# Nanobody side chains at the surface of YabP

The target is sporulation protein YabP from a Clostridiales bacterium: MEKIIKEDNQNKNTIESILLNNRKYLKLEGIVEVISTSDTTIYLRLKDTSLCITGEKINIVKLDINSGILEAEGKFSLIKFGKSGNFFKRLFK

The starting nanobody, numbered sequentially along its chain, is: EVQLVESGGGLVQAGGSLRLSCAASGFILGDHDMYWYRQAPGKEREWVAAILGGAQAVYADSVKGRFTISRDNSKNTVYLQMNSLKPEDTAVYYCNVRLPGDDGDFDYYWGQGTQVTVSS

Here is the predicted structure of the unmutated complex.
């Protein structure tokens, strides 16, 4: 038996931050949920929007969903906020 | 239809070990991100571990060093090896996958859960 559970609410503002050093190291704070990852893409949710990060040879070096922290290494090329409908169809096809 | 079925829970004394299994059907496990969550009575469900694409494993701080997540694609199954168990690890453990759905959204699929009870 499977059960689909909606993402839990966040009733308080969460401070979010994005640190990108030399386009090779990424640290995110304030993430609510990680949706999908690969060696070219990190797709996740923040409090009010989605975040898609693309690049090459992406390796997640730390992820703690409970504290909302993600750290990754790679060659990052794009950071995009907002709805991901058509964008993700292109990335995951 | 997508299904996840957990097994391997039980009663164990503190310091003991259990291995949980999450058998997937209705999709090819492949390199999909797979997650373990747990929920203790009266508490919110909390994330425990994930095995990400390319078999990269990540863990919550409370279980790091004690739990190991792994994947066997030939059996379409994800495992959670739990060592050095503590009473605080007592919970129902759920596996979860997020698969592409309509309109670029992802659908979440959960198993029914397996009970782990660690006695002091």
């Amino acid at each position: 038996m499977e059960k689909i559970i909606k993402e839990d609410n966040q009733n308080k503002n969460t401070i979010e931050s994005i640190l990108l050093n030399n386009r090779k190291y990424l640290k995110l704070e304030g993430i609510v949920e990680v949706i999908s990852t690969s060696d070219t893409t990190i797709y996740l949710r923040l409090k009010d929007t989605s975040l898609c990060i693309t690049g090459e040879k992406i390796n997640i070096v730390k992820l703690d969903i409970n504290s909302g922290i993600l750290e990754a290494e790679g060659k990052f090329s794009l950071i995009k906020f907002g709805k991901s409908g058509n964008f993700f169809k292109r990335l995951f096809k | 239809e997508v299904q996840l079925v957990e097994s391997g829970g039980g009663l164990v004394q503190a310091g003991g070990s259990l291995r949980l299994s999450c058998a997937a059907s209705g999709f090819i496990l492949g390199d999909h991100d797979m997650y373990w969550y747990r929920q203790a009575p009266g508490k919110e469900r909390e994330w425990v571990a994930a095995i990400l694409g390319g078999a990269q494993a990540v863990y919550a701080d409370s279980v790091k060093g004690r739990f190991t997540i792994s994947r066997d694609n030939s059996k379409n199954t994800v495992y959670l090896q739990m060592n050095s168990l503590k009473p605080e690890d007592t919970a129902v453990y759920y596996c979860n996958v997020r698969l592409p759905g309509d309109d670029g959204d992802f659908d979440y699929y959960w198993g029914q859960g397996t009970q782990v009870t660690v006695s002091s």

All structures and effects described here are computed predictions, not laboratory measurements.

## The CDR2 contact and the CDR3 loop

The first round makes the replacement L52E in the binder's CDR2, where leucine rests against target I60. It is predicted to be very harmful. No reliable binding pose emerges, perhaps because a charged carboxylate is poorly suited to this hydrophobic contact.

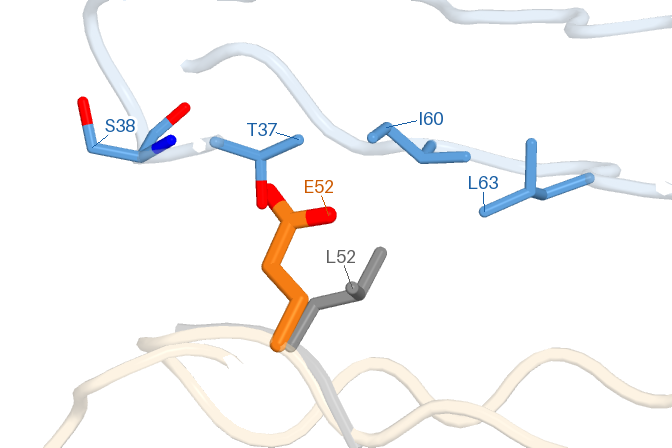
L52E near target T37, S38, I60 and L63, with the old side chain gray, the new one orange and the target's residues blue. Dashes in these pictures mark polar contacts in a single prediction; the text follows the consensus of the predictions, so the two can differ.

D107Y changes a CDR3 aspartate that has no lasting contact with the target. This is predicted to be helpful, and it enters the working design. The pose shifts: binder R98 gains a salt bridge to target E33, while binder Y35 loses its hydrogen bond to the backbone of target V34. The tyrosine makes no steady contact itself, so its benefit may be indirect.

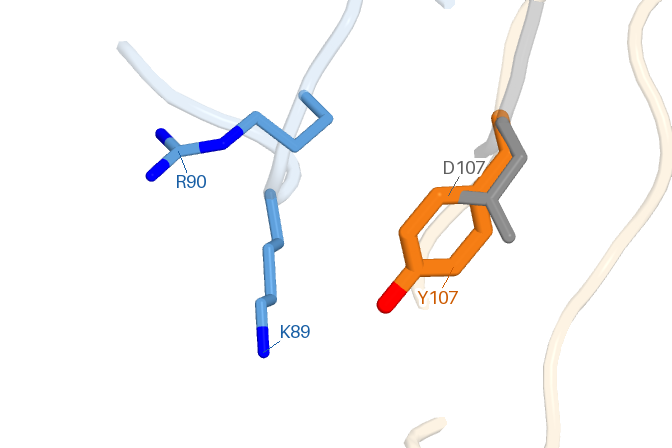
D107Y with target K89 and R90.

Binder P100, also in CDR3 and without a steady partner, is tested with P100L. The prediction is a harmless change with no gain, so proline stays. Leucine only grazes target F92, probably too lightly to matter.

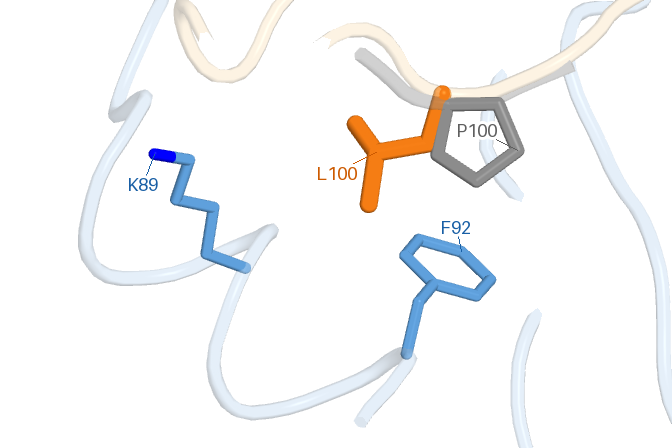
P100L with target K89 and F92.

## The target strand from E33 to T37

In CDR1, D33N replaces an aspartate that lies against target T37 and hydrogen-bonds to both its side chain and its backbone. The replacement is predicted to be harmful. The pose moves and binder Y35 regains its backbone bond, but asparagine merely brushes target V34 through T37. Although similar in size, an amide apparently cannot stand in for a carboxylate, which accepts hydrogen bonds through both oxygens.

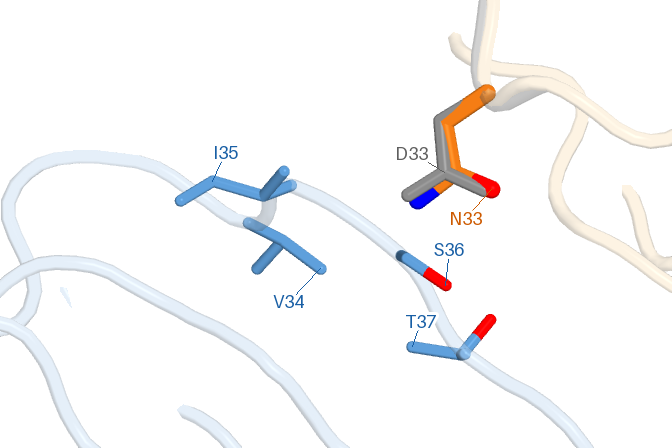
D33N beside target V34, I35, S36 and T37.

Y108S removes a CDR3 ring that packs against target E33 and hydrogen-bonds to it. It comes out as harmless in the prediction, but no better, and is not kept. Residue 108 now lies against target E2 and I4, with a backbone-to-backbone hydrogen bond to E2, and binder Y35 again bonds to target V34. These contacts may offset the loss.

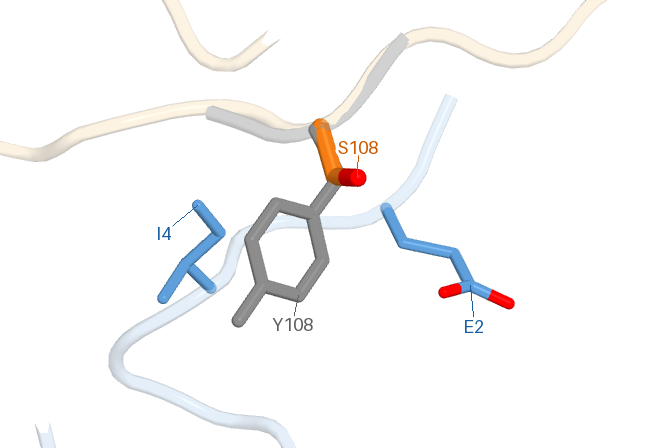
Y108S with target E2 and I4.

D33Y puts a ring in place of the binder aspartate that bonds to target T37. A strongly harmful effect is predicted, and the model finds no dependable pose. Tyrosine probably forfeits the hydrogen bonds, as asparagine does, while also crowding the strand.

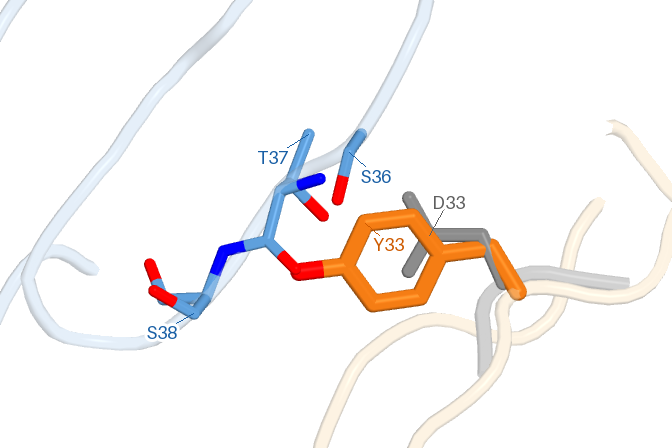
D33Y near target S36, T37 and S38.

With R98P, CDR3 gives up an arginine that forms a salt bridge with target E33 and a hydrogen bond to the backbone of target V34. This is predicted to be harmful. In a shifted pose, proline packs against target I35 and binder L52 reaches target L63. The lost polar contacts may contribute, but so may proline's rigid backbone, which could distort the base of the loop.

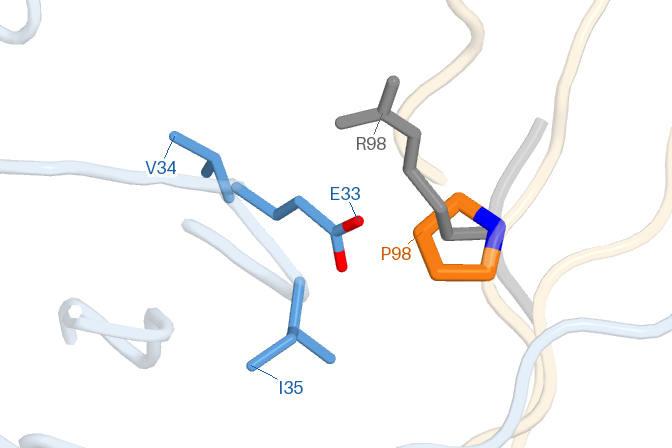
R98P beside target E33, V34 and I35.

## The I60 to L63 stretch and the I35 patch

V58F enlarges a CDR2 valine that touches target L63. The round is predicted to be very helpful, and F58 joins Y107 in the working design. The ring spreads across target I60, V61, K62 and L63. Binder Q56 gains a hydrogen bond to target N59, although framework W47 loses touch with target L63. A broad, flat side chain seems to cover nonpolar surface that valine leaves exposed.

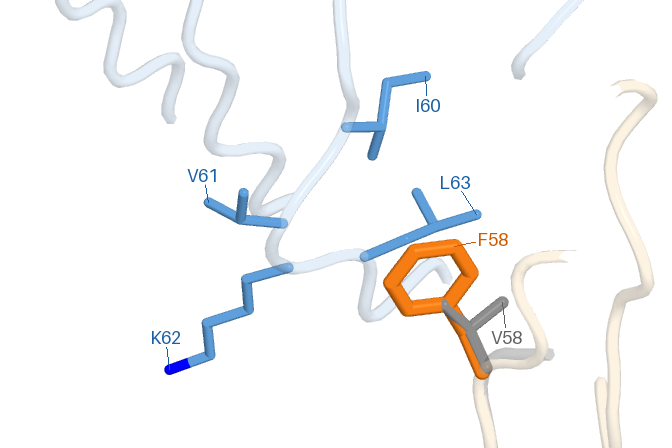
V58F against target I60, V61, K62 and L63.

D33N/Y35F/F58G/Y107N alters the binder's hydrogen bonds to target T37, its packing on I65, its cover over I60 to L63 and a faint contact with E2. Together these replacements are predicted to be severely harmful, leaving no credible pose. Losing the ring at 58 and the carboxylate at 33 is a plausible cause, though the blame cannot be divided.

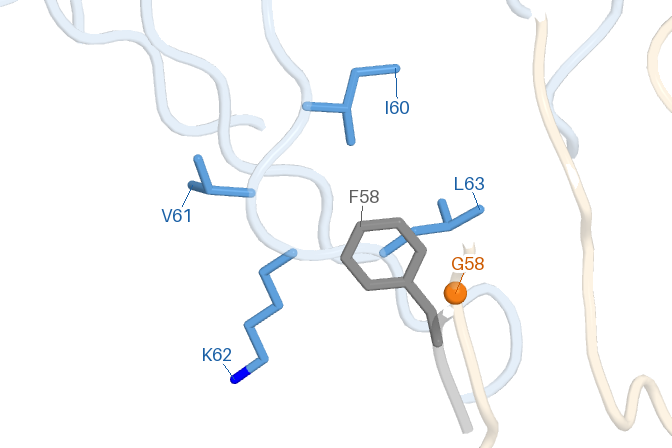
F58G, one of the round's replacements, near target I60, V61, K62 and L63.

In CDR3, F106I replaces a ring lying on target I35, S36 and Y43. The predicted effect is very harmful. Isoleucine keeps target I35 and finds F88, but loses S36 and Y43. As the pose shifts, binder L52 leaves target I60, while binder Y35 recovers its backbone bond. Hydrophobicity alone seems insufficient here without the breadth of a ring.

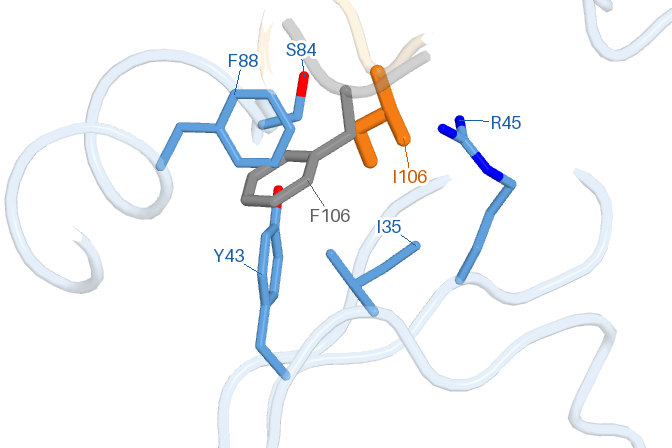
F106I among target I35, Y43, R45, S84 and F88.

F58I exchanges the binder's ring over target I60 to L63 for a branched side chain. It too is predicted to be highly harmful. Isoleucine reaches only target L63, as valine did, and binder Q56 loses its bond to target N59. Binder Y108 picks up a contact with target E2, but coverage by the ring appears to matter much more.

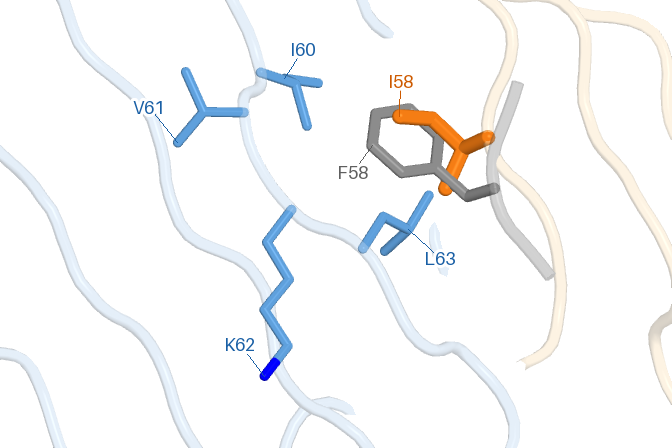
F58I against target I60, V61, K62 and L63.

## CDR2 and CDR3 together

L52I/D103L/D105N/Y107K changes the binder leucine on target I60, two CDR3 aspartates with no steady partners, and the tyrosine that skims target E2. The combination is predicted to be harmful. I52 settles on target L63 instead, and none of the new CDR3 side chains holds a contact. The pose shifts and binder R98 loses its salt bridge, but no single replacement can be blamed.

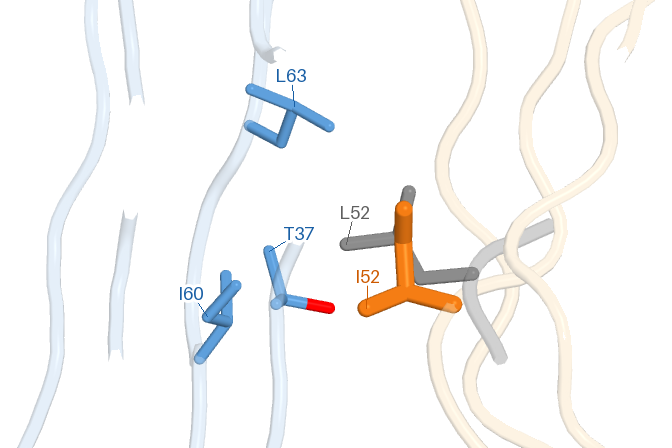
L52I, one of the round's replacements, near target T37, I60 and L63.

L52V/R98N/F106W/Y107D involves the binder's contacts with target I60, with E33 and V34, with the I35 patch and, faintly, with E2. Overall it is predicted to be harmless, and the working design stands. In the shifted pose, V52 only grazes target T37 and D107 has no steady partner. N98 packs on target I35 and bonds to its backbone, binder Y35 leans on target V34, and W106 preserves the contacts with target I35, S36 and Y43. Gains may be masking losses, but tryptophan seems able to fill phenylalanine's role.

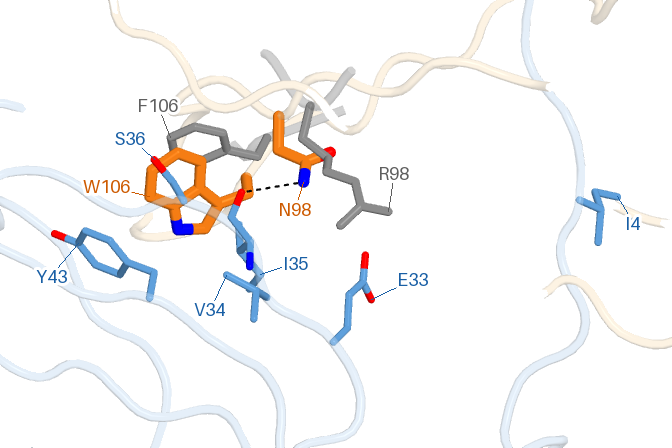
F106W and R98N with target I4, E33, V34, I35, S36 and Y43.

F106D places a short acid where the binder's ring meets target I35, S36 and Y43. The prediction marks this as very harmful. Aspartate holds no contact, probably because it is too short and too polar for this largely nonpolar patch.

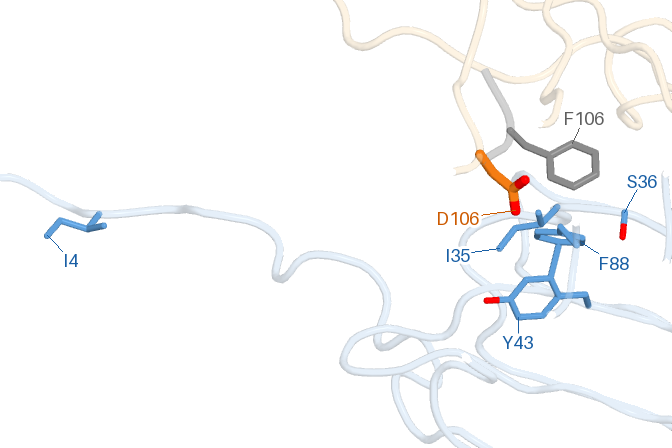
F106D near target I4, I35, S36, Y43 and F88.

The next round is G54R/Q56N/R98I/Y108S. Beforehand, binder G54 has no steady partner, Q56 bonds to target N59 and the I60 backbone, R98 engages target E33 and V34, and Y108 packs on target I5 and E33, bonding to the latter. The set is predicted to be helpful, and all of it passes into the working design. N56 keeps the bond to the target's I60 backbone, I98 packs against target E33 and I35, and R54 and S108 make no lasting contacts. Binder Y35 regains its bond to target V34, and binder W47 returns to target L63. The credit cannot be assigned, but the salt bridge is evidently dispensable in this setting.

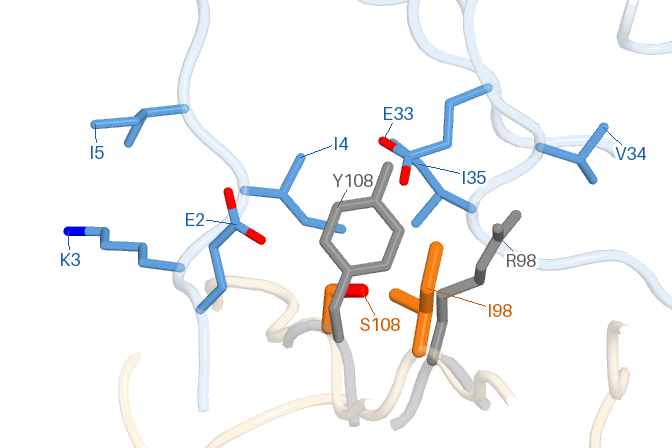
Y108S and R98I with target E2, K3, I4, I5, E33, V34 and I35.

## CDR3 near the target's C-terminal end

F106Y adds a hydroxyl to the binder ring, which now rests on target I35, Y43 and F92. It is predicted to be harmless without being an improvement, so phenylalanine remains. After a shift in pose, tyrosine covers target I35, S36 and Y43, again suggesting that the aromatic ring is what counts.

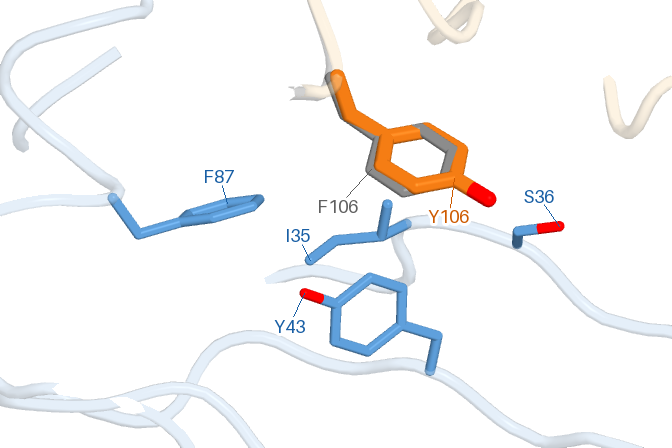
F106Y with target I35, S36, Y43 and F87.

G104N gives a side chain to a binder glycine that lightly touches target K89. The predicted effect is neutral, and glycine is retained. Asparagine packs against target G85 and hydrogen-bonds to target N86, so the contacts alone do not explain the lack of gain.

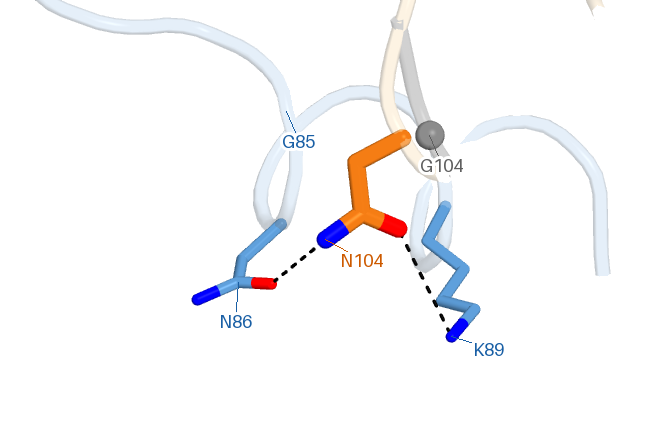
G104N near target G85, N86 and K89.

## What YabP asks of a binder

The best design carries G54R/Q56N/V58F/R98I/D107Y/Y108S and is predicted to be far better than the start: EVQLVESGGGLVQAGGSLRLSCAASGFILGDHDMYWYRQAPGKEREWVAAILGRANAFYADSVKGRFTISRDNSKNTVYLQMNSLKPEDTAVYYCNVILPGDDGDFYSYWGQGTQVTVSS

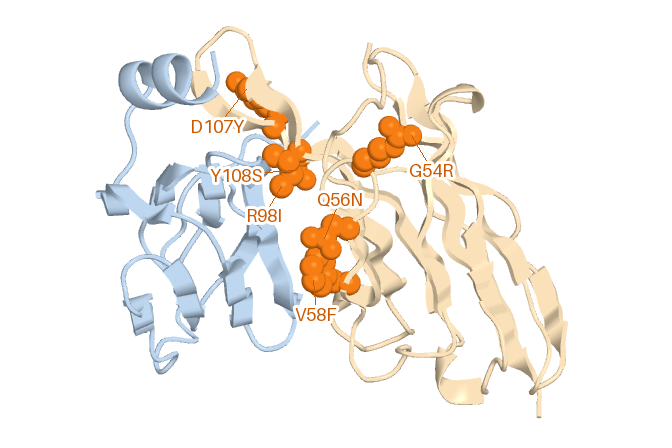
The final complex, with the target pale blue, the binder pale orange and the side chains that differ from the start as orange spheres.

The predictions favor aromatic rings at two binder positions: phenylalanine at 58, across target I60 to L63, and phenylalanine or a similar ring at 106, on target I35 and Y43. They also favor aspartate at binder 33, bonded to target T37, and leucine at binder 52, against target I60 and L63. Tyrosine at binder 107 is favored too, though without a clear contact of its own.

Binder Y35 and W47 support the modelled interface around target V34 and L63 to N66, but neither is tested alone. The binder's N56 bonds to the target's I60 backbone, and its I98 shows that nonpolar packing can serve near target E33 and I35. Binder positions 100, 104 and 108 appear tolerant.

The predictions argue against acids at binder 52 or 106, branched aliphatic side chains at 58 or 106, asparagine or tyrosine at 33, and proline at 98.